Biochemist: How does this starting nanobody sit on its target, a putative bacterial N,N'-diacetylchitobiose-specific phosphotransferase enzyme IIA component?

Target: MMSEVETAIFAIITSAGEARASLYEALEKARAGQMVESQQCMSQADMQLRTAHDVQTDLITRDLNGSLPMSLLLVHAQDQLMTTMSEQSLIEQMILLIRDMEVKRGK

Starting binder: EVQLVESGGGLVQPGRSLTLSCAASGFTLSDAFSGWYRQAPGKQRELVAAIIDGSTGYADSVKGRFTISRDNAKNSIYLQMNSLRPEDTALYYCAAVEFGPFDSSYWGQGTQVTVSS

Here is the predicted structure of the unmutated complex.
Amino acid sequence: MMSEVETAIFAIITSAGEARASLYEALEKARAGQMVESQQCMSQADMQLRTAHDVQTDLITRDLNGSLPMSLLLVHAQDQLMTTMSEQSLIEQMILLIRDMEVKRGK
Amino acid sequence: EVQLVESGGGLVQPGRSLTLSCAASGFTLSDAFSGWYRQAPGKQRELVAAIIDGSTGYADSVKGRFTISRDNAKNSIYLQMNSLRPEDTALYYCAAVEFGPFDSSYWGQGTQVTVSS
Repeated sequence: MMSEVETAIFAIITSAGEARASLYEALEKARAGQMVESQQCMSQADMQLRTAHDVQTDLITRDLNGSLPMSLLLVHAQDQLMTTMSEQSLIEQMILLIRDMEVKRGK
Repeated sequence: EVQLVESGGGLVQPGRSLTLSCAASGFTLSDAFSGWYRQAPGKQRELVAAIIDGSTGYADSVKGRFTISRDNAKNSIYLQMNSLRPEDTALYYCAAVEFGPFDSSYWGQGTQVTVSS
């Protein structure tokens, strides 16, 4: 059971890290006017964050039963997931702002 | 220049064994959280095994058949795969996390394992 916690922690960290890289790539693409590529990166990041969230949900279920010890490594994984989800929300808004500015110029 | 390089993949018959290797350069694996993923065509990537310090973990589908290990002198991790089945056919990736103020995640290019009669 402790080995399953460590594999879950690894999955959260790696999936969140990949999602984070995709999010910043999406913003870079949007700033360069490559909106289709930007959306592809955002979709990839969302899939990776959903994967990490599913693992987190499984851990929450185990913790409600009191079977899993808290550790600094687990807290670190949660921090990586939560900060990346926050960055997803902010980057989405930045991309919308870029589109809004282009629409206003087209008017 | 961080690299993870996988090797040891190939075509094997069901029931046979295969050892995958992953050599790291540009960072030290002994301080890292490392593991193996696999992805079959048309399927989502799945975690197979992970190792940190002396602790290991495995997916249920490979538990009892696969063993992850680390050799700090060679800066490498290994995946010993026994009793291979056709459903183990996949591209196998090595991954590692180097902890810091912001984590760095590294990925290899993958090594193909094909289990077929």

Structural biologist: It lies across a helical surface. Binder Phe33, Tyr37, Leu47, Ala50, Ala95 and Val97 gather around target Phe10. The CDR3 loop also reaches target Arg20, Leu73, His76 and Gln80, while framework Arg45 forms a salt bridge with target Glu18. Numbering is sequential along each chain, not by an antibody scheme. All structures and binding changes here are computed, with none confirmed by measurement.

Biochemist: Is the T56E+G57V variant a poorer binder than the start?

Structural biologist: Yes, it is predicted to be poorer. In CDR2, Thr56 grazes target Ser3 and Glu6, and Gly57 grazes target Ser3 and Thr7. The variant cannot be placed reliably. An acid near target Glu6 or lost glycine flexibility could be responsible.

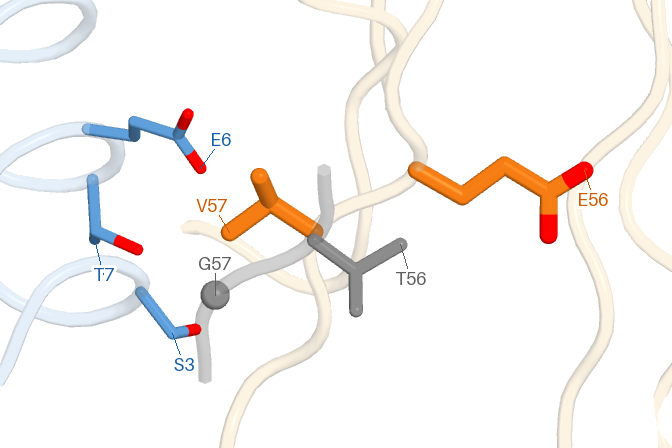
T56E+G57V, with old side chains in gray, new ones in orange, and target Ser3, Glu6 and Thr7 in blue. The close-ups each come from a single predicted structure, whose polar contacts are dashed; the text follows the consensus of the predictions, so the two can differ.

Biochemist: Would T56S+G57H bind less well than the start?

Structural biologist: Yes, less well in the prediction, and its placement is uncertain. Both pairs replace binder Gly57, suggesting little room there, though neither isolates that edit.

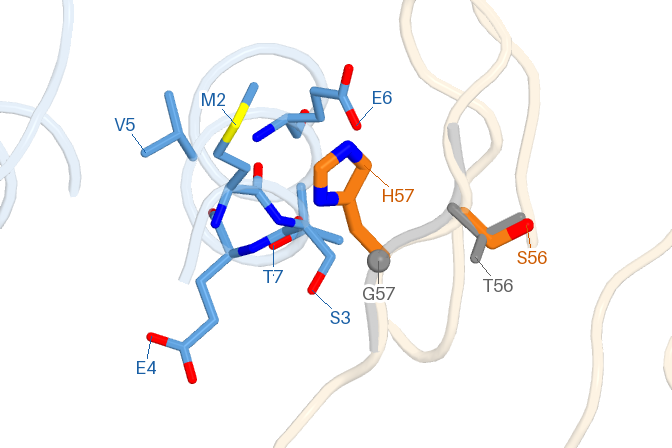
T56S+G57H overlaid on the earlier design's pose, beside target Ser3, Glu6 and Thr7.

Biochemist: Quick question: does F99L improve binding?

Structural biologist: No, predicted binding stays about the same. Phe99 in CDR3 rests against target Leu73 and His76, whereas leucine only skims those and target Ile13. Binder Ile52 trades target Leu73 for Phe10, binder Phe33 loses target Ile9, and binder Ser55 loses its hydrogen bond to target Glu6. The ring seems dispensable, but the start remains the current lead.

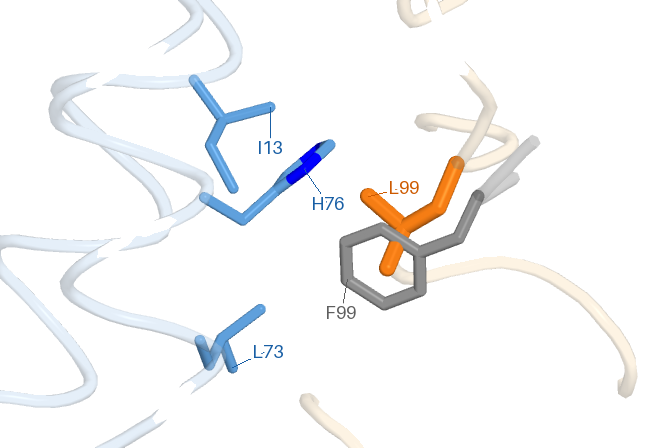
F99L beside target Ile13, Leu73 and His76.

Biochemist: How would D103Y change engagement with the target?

Structural biologist: It weakens predicted engagement. Asp103 in CDR3 hydrogen-bonds to target His76 and lies against both it and target Gln80. The tyrosine variant has no dependable structure, but a bulky ring may fit this polar spot poorly.

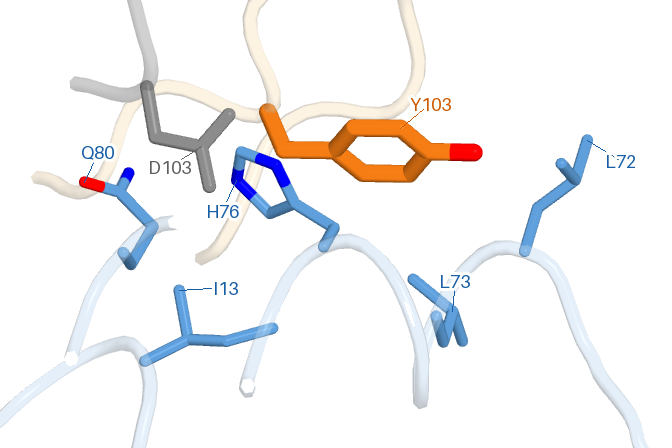
D103Y with target Ile13, Leu72, Leu73, His76 and Gln80.

Biochemist: After D103V, does binding go down?

Structural biologist: Yes, computed binding goes down. The new contacts are uncertain, but valine's side chain cannot hydrogen-bond to target His76, so being compact is apparently not enough.

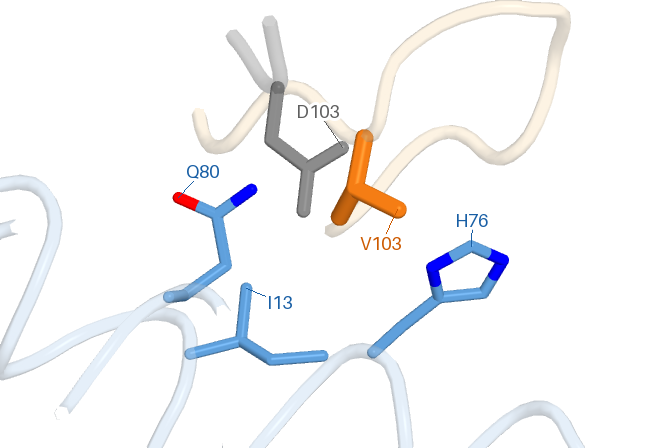
D103V near target Ile13, His76 and Gln80.

Biochemist: Is D103E a poorer binder than the current lead?

Structural biologist: Yes, it is modelled as poorer, again without a trustworthy placement. Glutamate keeps the charge but is one carbon longer. Together, these substitutions suggest that the site by target His76 suits both aspartate's polarity and its short reach.

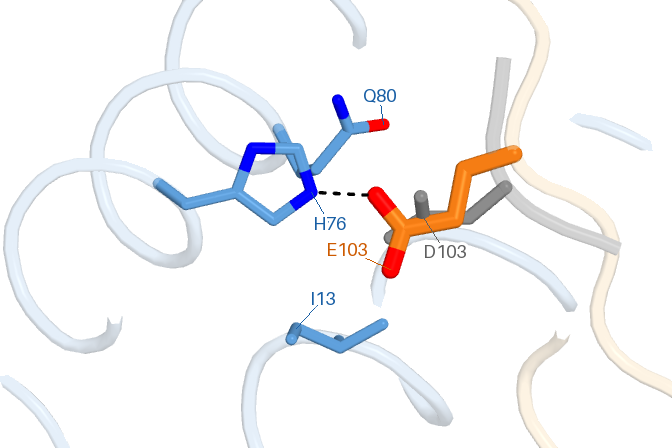
D103E near target Ile13, His76 and Gln80.

Biochemist: Would F33P bind less well than the current lead?

Structural biologist: No, it is predicted to bind better. Phe33 in CDR1 contacts target Glu6, Ile9, Phe10 and Leu73, and proline keeps only Phe10. Binder Leu47 gains target Ala11, binder Ile52 shifts from target Leu73 to Ile9, and binder Ser55 swaps its hydrogen bond with target Glu6 for packing. A smaller, more rigid residue may let its neighbours settle. F33P is carried forward.

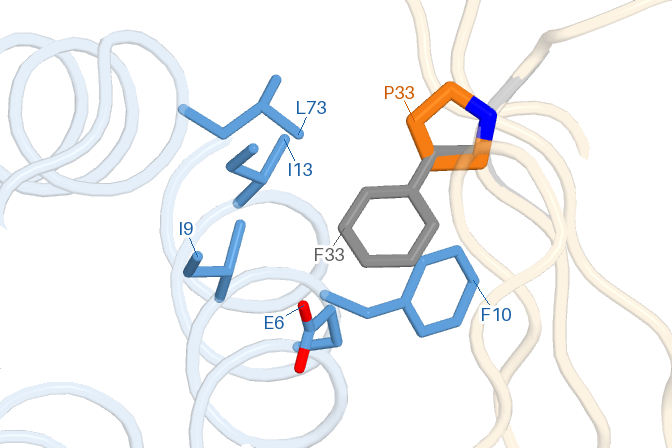
F33P among target Glu6, Ile9, Phe10, Ile13 and Leu73.

Biochemist: Does V97W+D103Y make this new lead bind better?

Structural biologist: No, predicted binding is far worse. Val97 in CDR3 nestles against target Phe10 and Ile13, and binder Asp103 now meets target Ile13 as well as His76 and Gln80. The variant's arrangement is unclear. Tryptophan may crowd the helix, but its effect cannot be separated from that of D103Y.

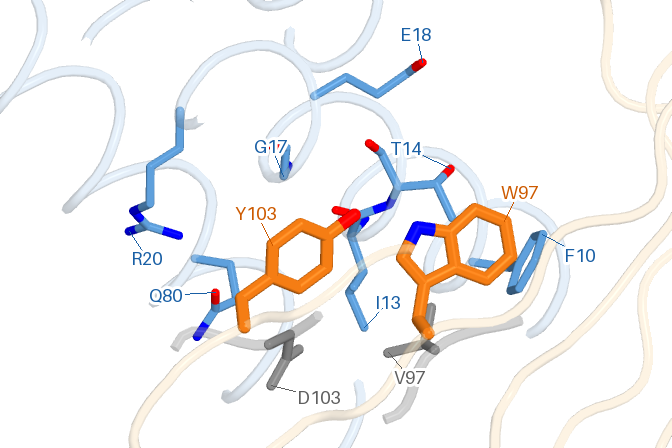
V97W+D103Y overlaid on the earlier design's pose, near target Phe10, Ile13, Arg20 and Gln80.

Biochemist: How would I52N change engagement?

Structural biologist: It weakens engagement in the model. Ile52 in CDR2 leans on target Glu6 and Ile9, while asparagine leaves both for target Leu73. A polar amide is probably a poor substitute for hydrocarbon beside target Ile9.

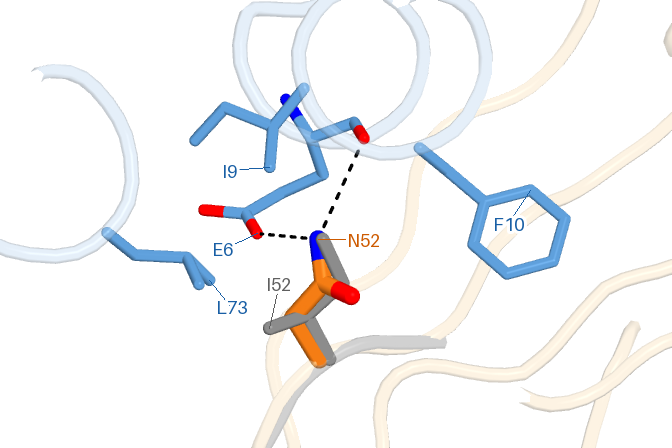
I52N with target Glu6, Ile9, Phe10 and Leu73.

Biochemist: After S34I+D103Y, does binding drop?

Structural biologist: Yes, it is expected to drop. Ser34 in CDR1 only brushes target Phe10, and the variant's contacts cannot be trusted. Losing binder Asp103 and its hydrogen bond to target His76 could be enough, so this says little about S34I.

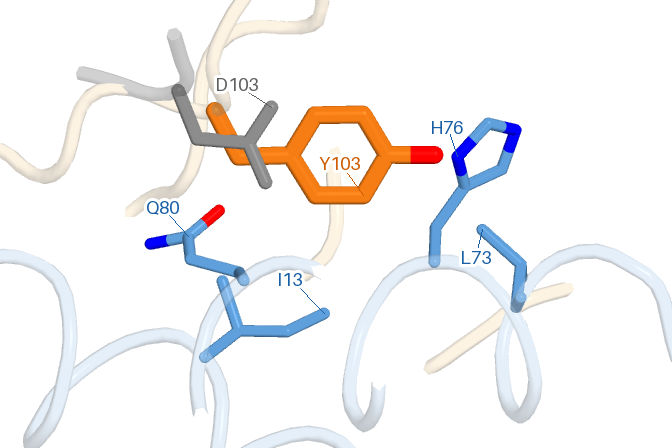
The D103Y edit of this pair, beside target Ile13, Leu73, His76 and Gln80.

Biochemist: Is P33K+S34F a poorer binder than the current lead?

Structural biologist: Yes, poorer by prediction. Lysine meets target Phe10 as proline does, and phenylalanine, like serine, hardly reaches it. Binder Phe99 even gains target Ile13, so the contacts do not explain the decline.

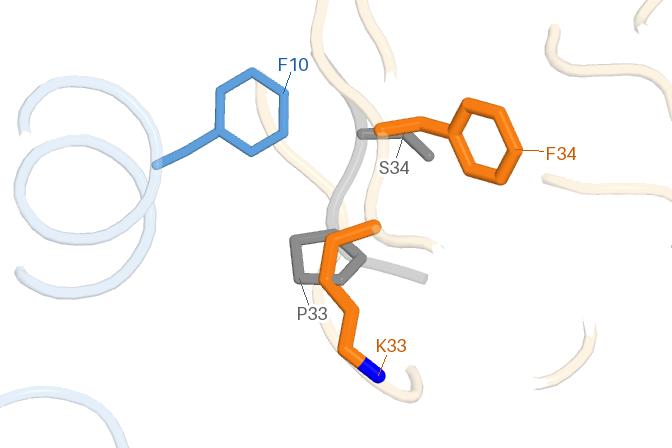
P33K+S34F beside target Phe10.

Biochemist: Would A50L+V97M bind less well?

Structural biologist: Yes, far less well, as computed. Ala50 in CDR2 sits against target Thr7 and Phe10, and binder Val97 against target Phe10 and Ile13. No convincing arrangement emerges for the variant. Longer side chains may overfill the space around that ring, though either edit could dominate.

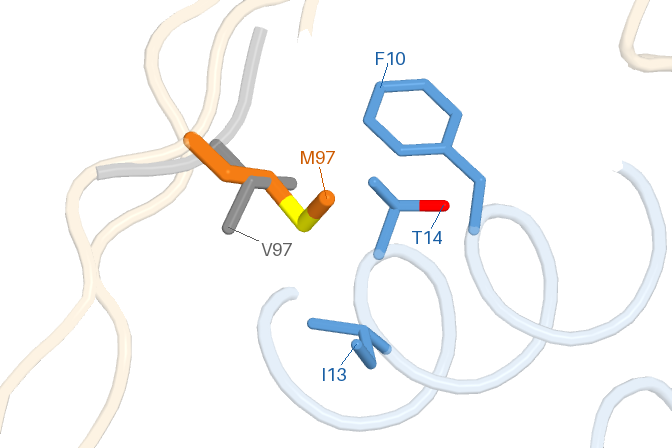
The V97M edit of this pair, with target Phe10, Ile13 and Thr14.

Biochemist: Does S55M+G57L improve binding?

Structural biologist: No, modelled binding is far worse. In the current lead, Ser55 rests on target Glu6, and Gly57 lightly touches target Ser3 and Thr7. Where the replacements sit is uncertain. Crowding at binder position 57 is again plausible, but methionine may contribute.

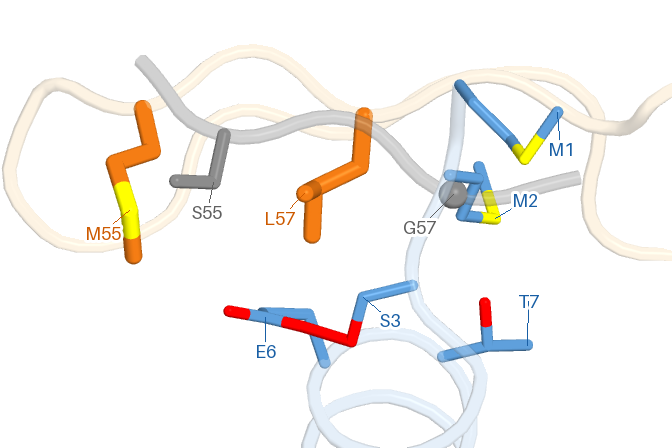
S55M+G57L near target Met1, Met2, Ser3, Glu6 and Thr7.

Biochemist: What would G35F do to engagement?

Structural biologist: It greatly weakens predicted engagement. Gly35 in CDR1 just reaches target Phe10. The variant cannot be positioned with confidence, but the added ring probably claims space that glycine leaves for the target's own.

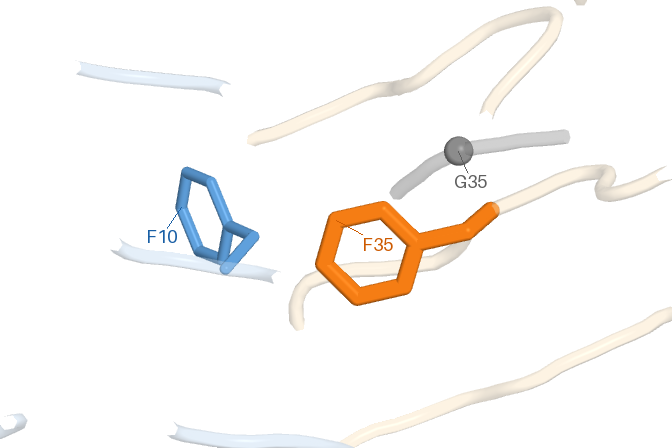
G35F beside target Phe10.

Biochemist: After A95Y, does binding go down?

Structural biologist: Yes, predicted binding falls steeply. Ala95, at the base of CDR3, also contacts target Phe10. Tyrosine's contacts are unresolved, though a space suited to a methyl group is unlikely to hold a phenol ring.

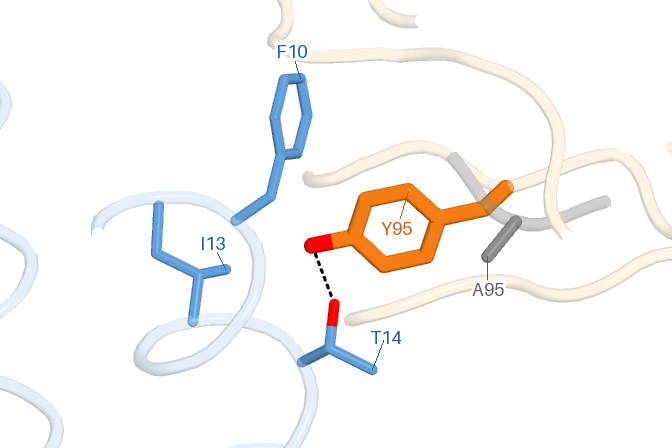
A95Y with target Phe10, Ile13 and Thr14.

Biochemist: Is S105K a poorer binder than the current lead?

Structural biologist: Yes, it is computed to be far poorer. Ser105 in CDR3 skims target Ile13 and Thr14. There is no reliable structure with lysine, but a long, charged side chain may be costly to bury against that largely nonpolar patch.

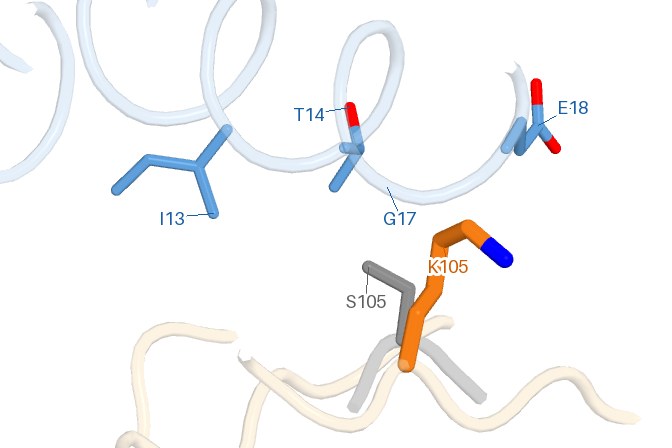
S105K near target Ile13, Thr14, Gly17 and Glu18.

Biochemist: Would S34L+I52V bind less well?

Structural biologist: No, it is expected to bind better. Leucine, like serine, only grazes target Phe10, and valine keeps isoleucine's contacts with target Glu6 and Ile9. The gains lie elsewhere: binder Asp53 meets target Leu73, and the backbone of binder Pro101 hydrogen-bonds to target Gln80. The loops may settle differently, though neither edit can be credited alone. Both join F33P in the current lead.

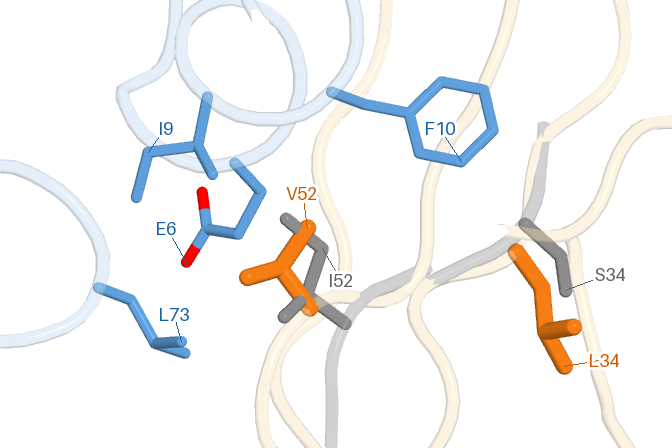
S34L+I52V with target Glu6, Ile9, Phe10 and Leu73.

Biochemist: Does S105I make it bind better?

Structural biologist: Yes, predicted binding goes up. Where serine scarcely reaches target Ile13 and Thr14, isoleucine presses against both and against target Gly17. That glycine probably leaves a shallow hollow in the helix, suited to a branched hydrophobic group but not to lysine's charge. S105I is kept.

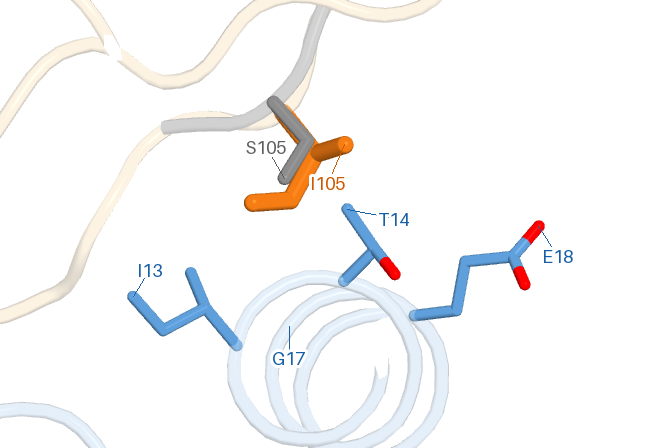
S105I near target Ile13, Thr14, Gly17 and Glu18.

Biochemist: How would F102Q change engagement?

Structural biologist: It leaves predicted engagement about unchanged. Phe102 in CDR3 lies against target Arg20, and so does glutamine, although binder Val52 loses a contact with target Leu73. An aromatic ring seems unnecessary here. The current lead stays as it is.

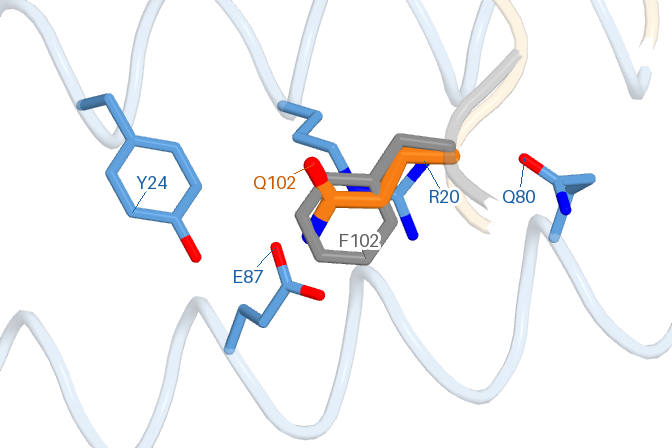
F102Q with target Arg20, Tyr24, Gln80 and Glu87.

Biochemist: Which design ranks best overall?

Structural biologist: The one carrying F33P+S34L+I52V+S105I. It is predicted to bind far better than the start, with moderate confidence in the modelled interface.

Final binder: EVQLVESGGGLVQPGRSLTLSCAASGFTLSDAPLGWYRQAPGKQRELVAAIVDGSTGYADSVKGRFTISRDNAKNSIYLQMNSLRPEDTALYYCAAVEFGPFDSIYWGQGTQVTVSS

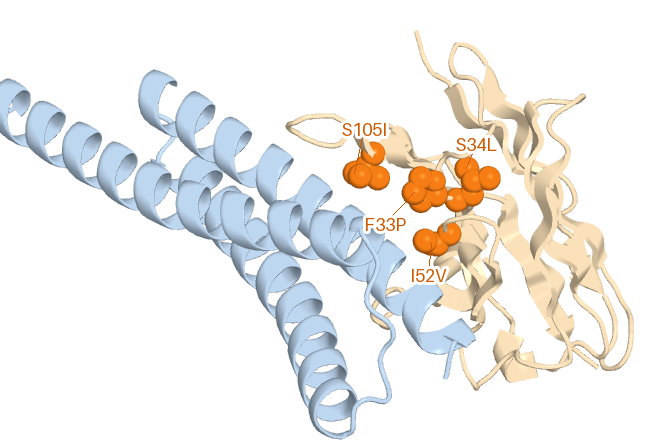
The whole final complex, with the target in pale blue, the binder in pale orange and the side chains changed by F33P+S34L+I52V+S105I as orange spheres.

Biochemist: So what does this target want from a binder?

Structural biologist: The predictions favor a snug, uncrowded pocket for target Phe10, lined by binder Pro33, Tyr37, Leu47, Ala50, Ala95 and Val97. They favor modest hydrophobic side chains nearby: binder Val52 against target Glu6, Ile9 and Leu73, assessed only together with binder Leu34, and binder Ile105 against target Ile13, Thr14 and Gly17. Facing target His76 and Gln80, aspartate is the preferred residue among those tried at binder position 103. Binder Arg45 and Trp107 contact target Glu18 but are never varied, while binder positions 99 and 102 tolerate leucine and glutamine, respectively.

On the binder, the predictions argue against large rings at 35 and 95, asparagine at 52 and lysine at 105. Added bulk at 50, 55, 57 and 97 also looks unfavorable, though that evidence comes only from paired edits.